Side chain changes in a minibinder for a Dabb family protein

A phenylalanine stands on a helix of this target, a Dabb family protein from Rhodobacterales, with a leucine one turn away and acidic residues on either side. The binder facing it is a 64-residue minibinder with three helices. All structures and outcomes described here come from computation, and none was measured in an experiment.

Target sequence: MIKHVVLLDLPKNYDEEELFNIMLGIEDLIQTIPGFTKFEHGPNRDFEGMSKAHAYGFICHFADEDTSRQYIVDPGHKAMGQRLVEMCNGGVKGITVIDLDLVAQKSV

Starting binder sequence: QPGPGSSAAERRAWAAVLFVRIAERFRAEGGSERERRYLLRMFEKFRKPLLTPEEQAYVRYLLQ

Modelled complex:
Amino acid sequence: MIKHVVLLDLPKNYDEEELFNIMLGIEDLIQTIPGFTKFEHGPNRDFEGMSKAHAYGFICHFADEDTSRQYIVDPGHKAMGQRLVEMCNGGVKGITVIDLDLVAQKSV
Amino acid sequence: QPGPGSSAAERRAWAAVLFVRIAERFRAEGGSERERRYLLRMFEKFRKPLLTPEEQAYVRYLLQ
Repeated sequence: MIKHVVLLDLPKNYDEEELFNIMLGIEDLIQTIPGFTKFEHGPNRDFEGMSKAHAYGFICHFADEDTSRQYIVDPGHKAMGQRLVEMCNGGVKGITVIDLDLVAQKSV
Repeated sequence: QPGPGSSAAERRAWAAVLFVRIAERFRAEGGSERERRYLLRMFEKFRKPLLTPEEQAYVRYLLQ
């Protein structure tokens, strides 16, 4: 199980419609990429004051590493990624990507 | 999704179709009240002008 976590450094006056359109475009890839099982997104509440630069983020849930590799080369992902680069502070520098390879999952 | 060089109108049309599809998924699978309010806000703010009155009524049904 891979959690593909992306954090975005958005300008204060970012285009909310553009971000929404990008989120819809990434979510749509669930229909076309087998093993893309869940997509979550929302604003960073930054409760501990440790991530002020990253106002928004999303999480792609991939069944395995092969799914992650298919996503990386997917034309839809590349198109949405380019639009994120264009809207983030510092372009690609405003995008933090973390791929978590889960070793433990605990539920209540 | 529209390819490189697509017009703004083509991108908006695709986004409108995609939104209806997402609302259908929300209705079929269920979602949180927070997601419902988010989708309704995005619909009213950014999608309503792109949809016919019939499509608008359908979206409202899907998100009730």

At the start, the binder's first helix lays L18, F19 and I22 along the target's F20, L24, E27 and D28, while its R21 and R25 form salt bridges with D28 and E27. The second helix brings Y38, M42 and R47 against target F20, and R41, K45 and F46 up to target E16. Each candidate is made from the running best and compared with it.

The first candidate combines F46→L and R47→P in the second helix, and its predicted affinity is far lower. Binder F46 had rested on target E16 and E17, while R47 paired with E17, leaned on F20 and hydrogen-bonded to N21. The variant cannot be placed reliably, so its contacts are unknown. Proline lacks a backbone amide hydrogen and may distort the helix, but the loss of the aromatic ring could matter too. The starting design remains the running best.

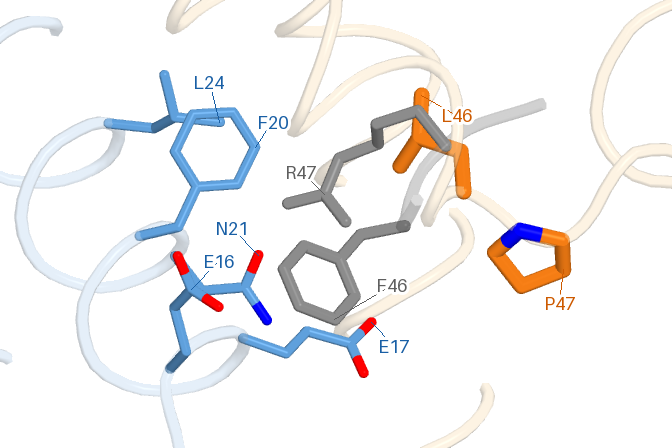
F46→L and R47→P are laid onto the earlier design's pose, with old side chains gray, new ones orange, and target E16, E17, F20, N21 and L24 blue. Only one of the repeated predictions is pictured each time, with dashes for its possible hydrogen bonds; the text follows the consensus of the predictions, so the two can differ.

With I22→R in the first helix, the binder is more likely to bind, by the model. Isoleucine lay against target L24 and E27. Arginine keeps those contacts and adds a salt bridge to E27, so it probably suits this boundary between nonpolar and acidic surface by offering both a hydrocarbon stem and a positive tip. Binder R34 also ceases to sit near the like charge of target R45. This candidate becomes the running best.

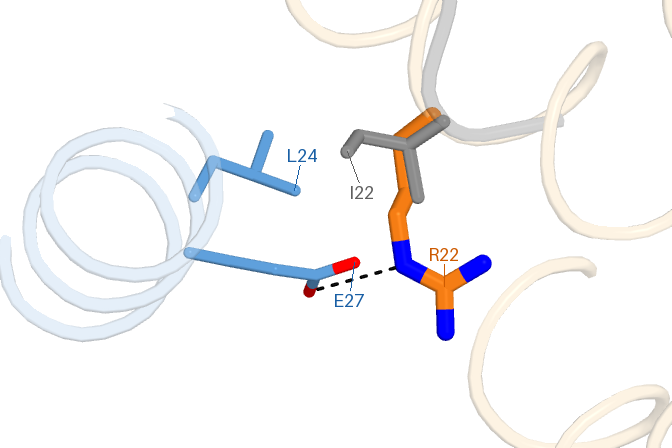
I22→R is shown with target L24 and E27.

A15→L, also in the first helix, leaves predicted affinity about the same. Alanine only grazes target N21, whereas leucine settles against it. A larger nonpolar group presumably gains little from meeting a polar amide, and alanine stays.

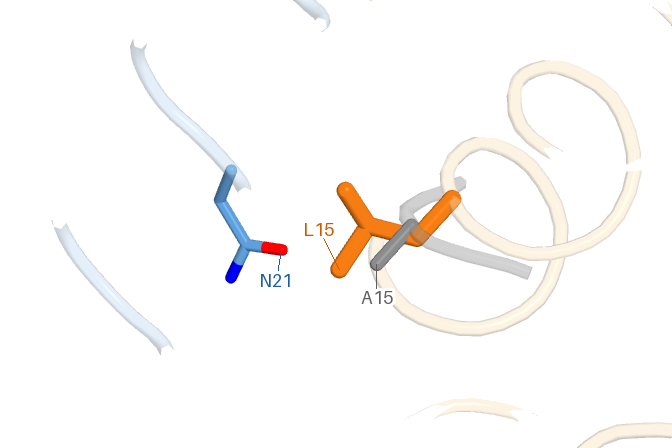
A15→L is shown beside target N21.

Pairing F19→Y with R25→G in the same helix makes little difference to modelled binding. Phenylalanine touches target F20 and L24 in the running best, and tyrosine retains only F20. Glycine gives up the salt bridge to target E27. The contacts do not explain why these losses are tolerated, although binder R22 offers E27 another partner. Neither change is kept.

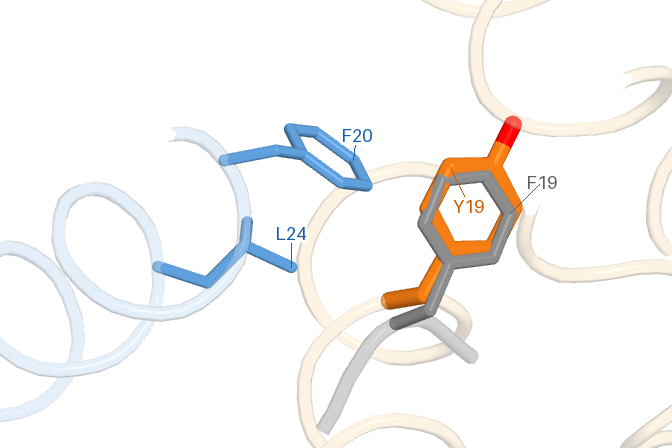
F19→Y is shown with target F20 and L24.

The next candidate carries Q1→M in the N-terminal loop and A8→K in the first helix, and predicted affinity is higher. Glutamine had only brushed target G25, G76 and M80, while methionine fits against them, plausibly because glycines leave room for a flexible nonpolar chain. Lysine forms a salt bridge with target D15 where alanine had no lasting contact. Binder P2 also gains a backbone hydrogen bond to target R83, and binder P4 and R11 meet target Q82 and R83, respectively. This comparison cannot divide the credit, and both changes enter the running best.

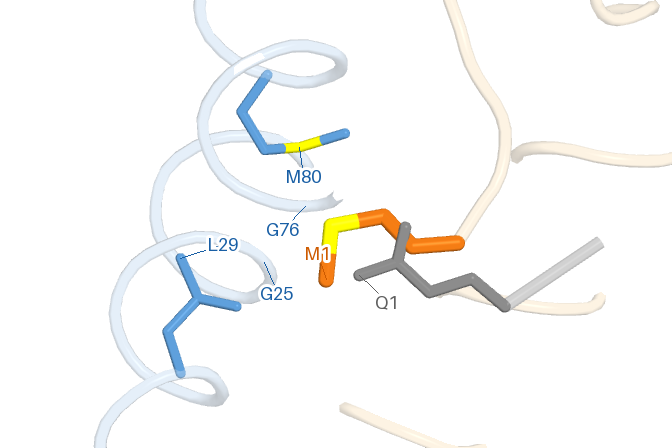
Q1→M is shown among target G25, L29, G76 and M80.

P2→Q in the loop, together with F19→W in the first helix, makes the design far less likely to bind, by the model. Position 2 loses its backbone hydrogen bond to target R83, and binder M1 leaves target G25, G76 and M80. Tryptophan touches target F20 and L24 as phenylalanine did, and a salt bridge gained between binder R21 and target D28 does not compensate. Proline's rigidity may have held the loop in place, though the bulkier ring could also be responsible. Both changes are dropped.

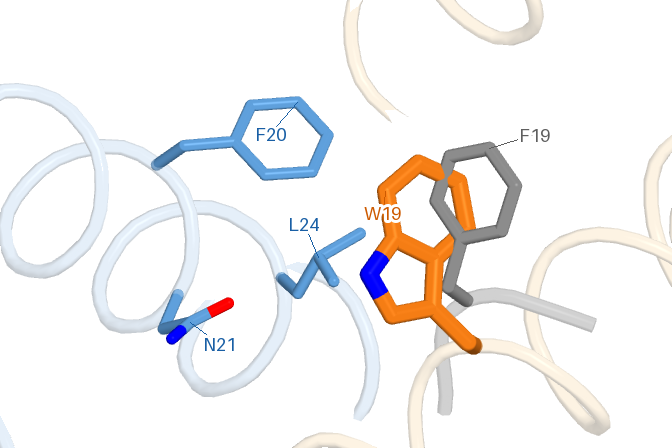
F19→W is shown with target F20, N21 and L24.

When R47→V in the second helix is joined by E55→Q in the third, predicted affinity is far higher. Arginine had been engaged with target E17 and N21 and, in the running best, no longer touched F20. Valine trades those polar links for contact with the F20 ring, which binder F46 now reaches too. Meanwhile binder Y38 leaves that ring, and binder W14 leaves target G25 and M80. Position 55 has no lasting target contact before or after. Better nonpolar cover for F20 is a likely explanation, though valine is not tested alone. Both changes are carried forward.

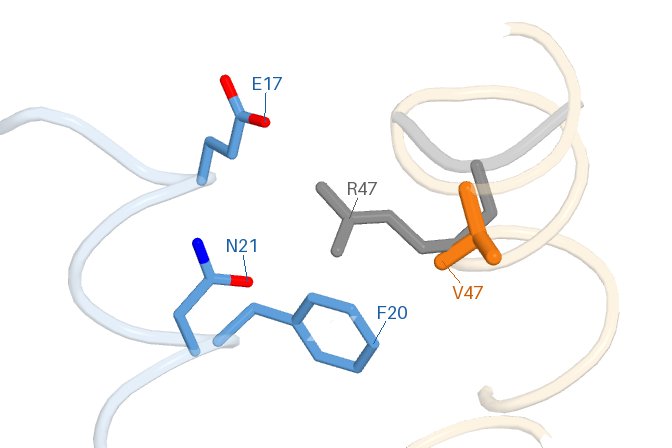
R47→V is shown with target E17, F20 and N21.

A candidate with M1→S in the loop and Y38→T in the second helix has lower predicted affinity. Serine merely skims target G76, A79 and M80, and threonine loses the contact that tyrosine made with target H41. Binder F46 and V47 also come off target F20, although binder W14 and M42 pick up contacts. The shorter side chains may leave space unfilled, and the running best is unchanged.

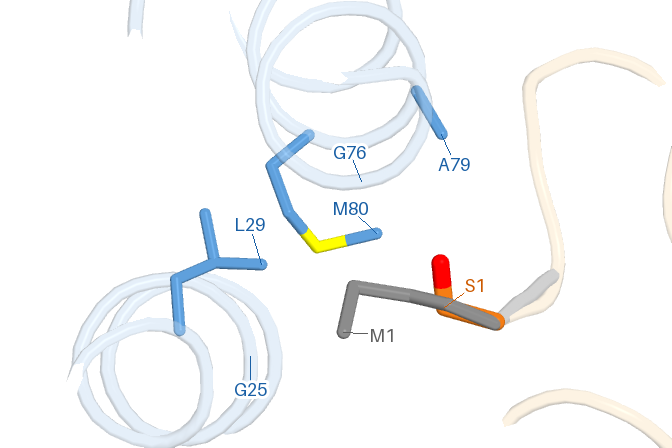
M1→S is shown among target G25, L29, G76, A79 and M80.

Y38→L alone makes binding less likely, by the model. Leucine contacts target F20 instead of H41, while binder F46 and V47 lose their hold on F20. Together with the threonine variant, this suggests that tyrosine's reach toward H41 helps seat the second helix. Tyrosine is retained.

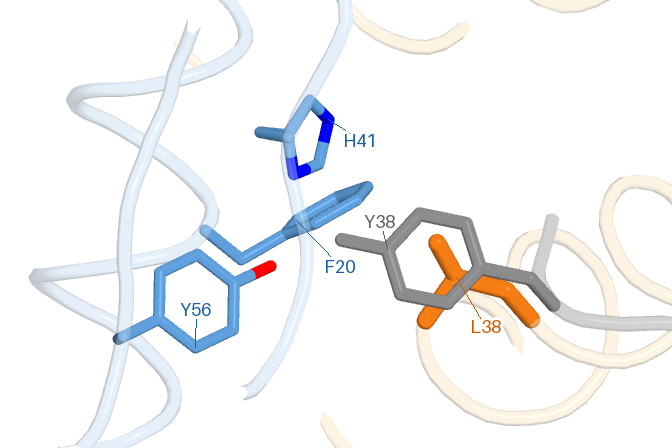
Y38→L is shown with target F20, H41 and Y56.

After P4→A in the loop, computed affinity is essentially level. Alanine lies against target Q82 as proline did, so that contact does not seem to need the proline ring. Binder Y38 replaces F46 and V47 against target F20, a reminder that these contacts can shift without a clear penalty. The change is not adopted.

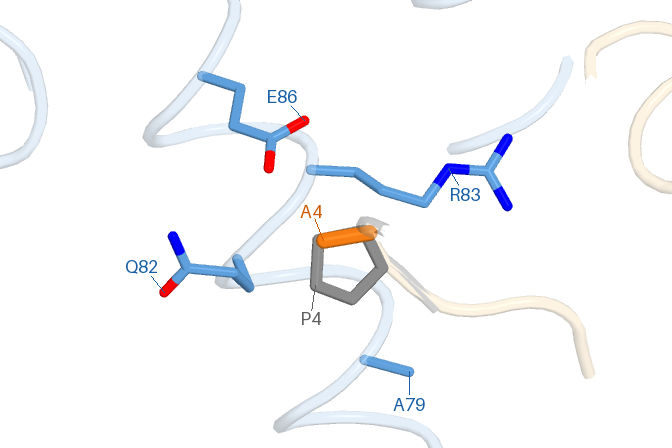
P4→A is shown near target A79, Q82, R83 and E86.

Combining M1→Q in the loop with K45→R in the second helix lowers predicted affinity. Glutamine makes only glancing contact around target G25, G76 and M80, where methionine sat closely. Arginine preserves lysine's salt bridge to target E16, while binder Y38 takes the place of V47 on target F20. Looser loop packing or a shift of the second helix could account for the result, and neither change is kept.

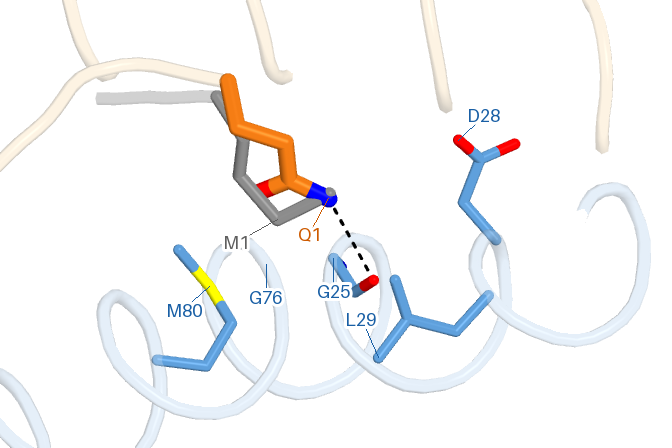
M1→Q is shown among target G25, D28, L29, G76 and M80.

With K8→H in the first helix, the model finds the design less likely to bind. In the running best, lysine forms salt bridges with target D15 and E17. Histidine, shorter and mostly uncharged at neutral pH, scarcely reaches E17, and binder F46 slips off target F20. The acidic pair appears to prefer a long, positive side chain, so lysine stays.

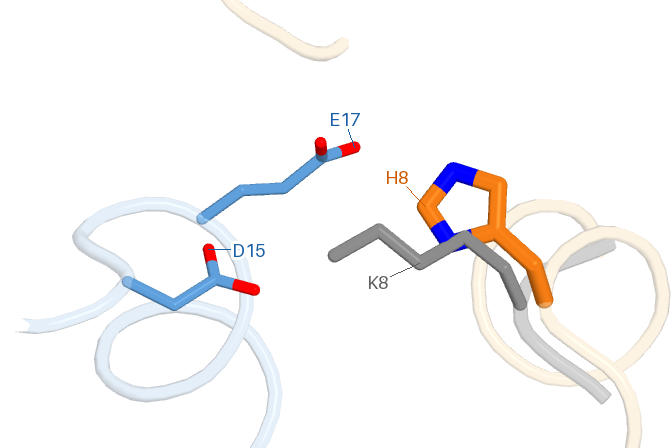
K8→H is shown with target D15 and E17.

M1→Q is next paired with L18→V in the first helix, and predicted affinity holds about steady. Here glutamine hydrogen-bonds to the backbone of target G76 and rests on G76 and M80. Valine keeps leucine's contacts with target L24 and D28, while binder R25 loses its salt bridge to target E27. Methionine therefore seems replaceable when its substitute finds a close fit. The running best stays as it is.

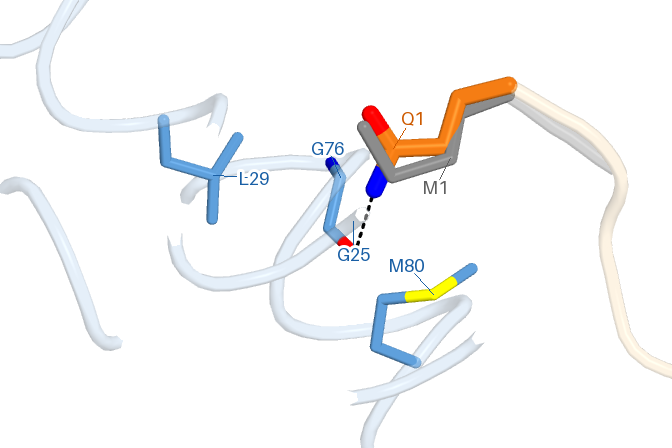
M1→Q is shown with target G25, L29, G76 and M80.

A candidate bearing P4→A in the loop and R41→E in the second helix is about as likely to bind as the running best, by the model. Alanine again preserves the contact with target Q82. Binder R41 has no lasting partner in the running best, so there is probably little to lose by replacing it. Glutamate puts a negative charge near target E16 without an evident cost. Neither change is carried forward.

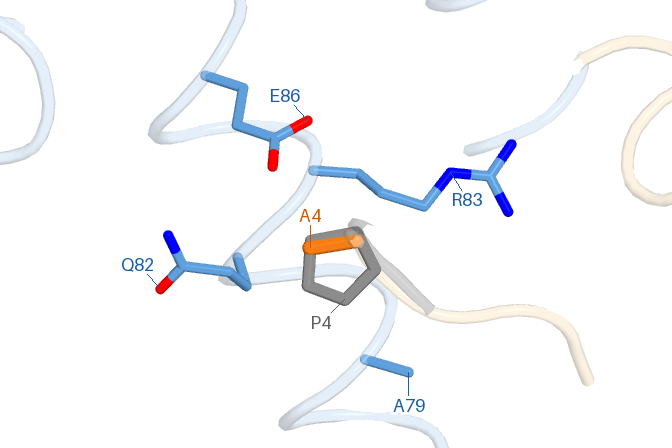
P4→A is shown beside target A79, Q82, R83 and E86.

R12→K in the first helix and K45→N in the second together give lower predicted affinity. At position 12, lysine keeps the salt bridge to target E17 but lacks arginine's packing against that residue. At position 45, the short, neutral asparagine loses the salt bridge to target E16. Binder F46 and V47 also yield target F20 to Y38. Weaker engagement of the glutamates is a reasonable explanation, with either change possibly at fault, and both are set aside.

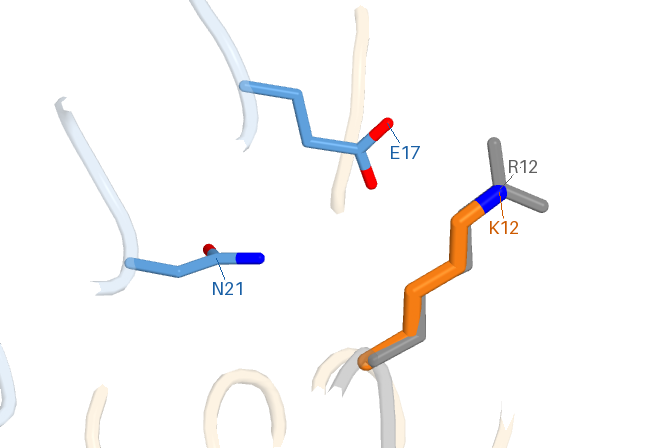
R12→K is shown with target E17 and N21.

On its own, R12→M reduces the modelled likelihood of binding. Methionine still lies against target E17 but cannot form arginine's salt bridge, and a new contact between binder W14 and target G25 does not make up the difference. Because the packing survives, the charge appears to matter here. Arginine remains.

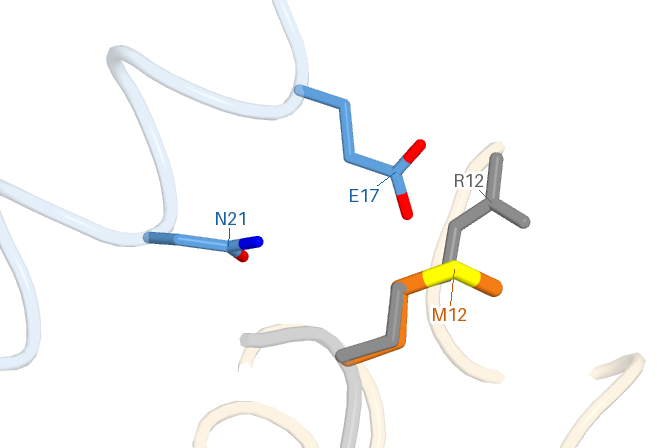
R12→M is shown beside target E17 and N21.

K8→A restores the starting residue at this first-helix position, and predicted affinity falls. The salt bridges to target D15 and E17 disappear, and binder Y38 replaces F46 and V47 on target F20. Since binder M1 is still present, this candidate isolates the lysine and supports its contribution to the earlier paired gain. As with histidine, the missing positive charge is the probable cause, and lysine is kept.

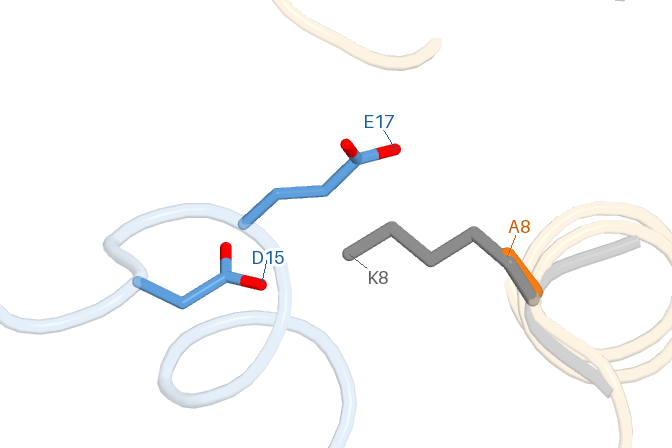
K8→A is shown with target D15 and E17.

The best design overall carries Q1→M, A8→K, I22→R, R47→V and E55→Q. Its predicted affinity is far higher than that of the start, and the model places it on the target with confidence.

Final binder sequence: MPGPGSSKAERRAWAAVLFVRRAERFRAEGGSERERRYLLRMFEKFVKPLLTPEQQAYVRYLLQ

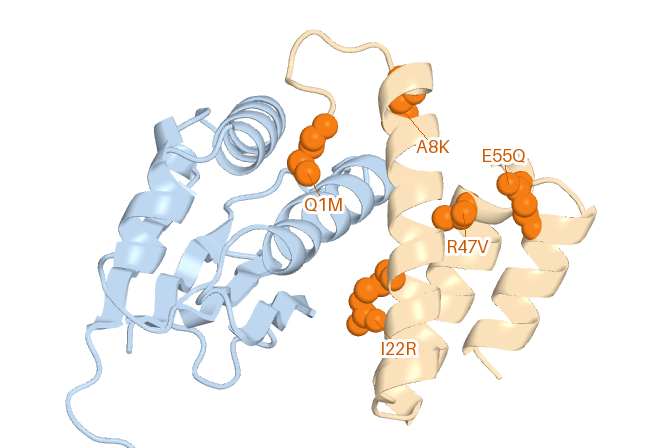
The whole final complex is shown with the target pale blue, the binder pale orange, and side chains that differ from the start as orange spheres.

Against this target, the predictions favor a nonpolar center bordered by long, positive side chains. In the center, binder F19, M42, F46 and V47 surround target F20, and binder L18 and F19 cover target L24. A compact nonpolar residue appears to suit position 47, and tyrosine at 38, reaching target H41, is preferred to leucine. Around the border, the best-supported charges are binder K8 facing target D15 and E17, binder R12 facing E17, and binder R22 spanning L24 and E27. Evidence from paired changes also favors lysine at 45 for target E16, proline at 2 by target R83, and a residue at 1, such as methionine, that fits closely against target G76 and M80.

Binder positions 4, 15, 18, 25 and 41 appear tolerant of the substitutions tried. The predictions argue against removing the positive charge at 8 or 12 and against shrinking the side chain at 38. They argue most strongly against proline at 47 combined with leucine at 46, and against glutamine at 2 combined with tryptophan at 19.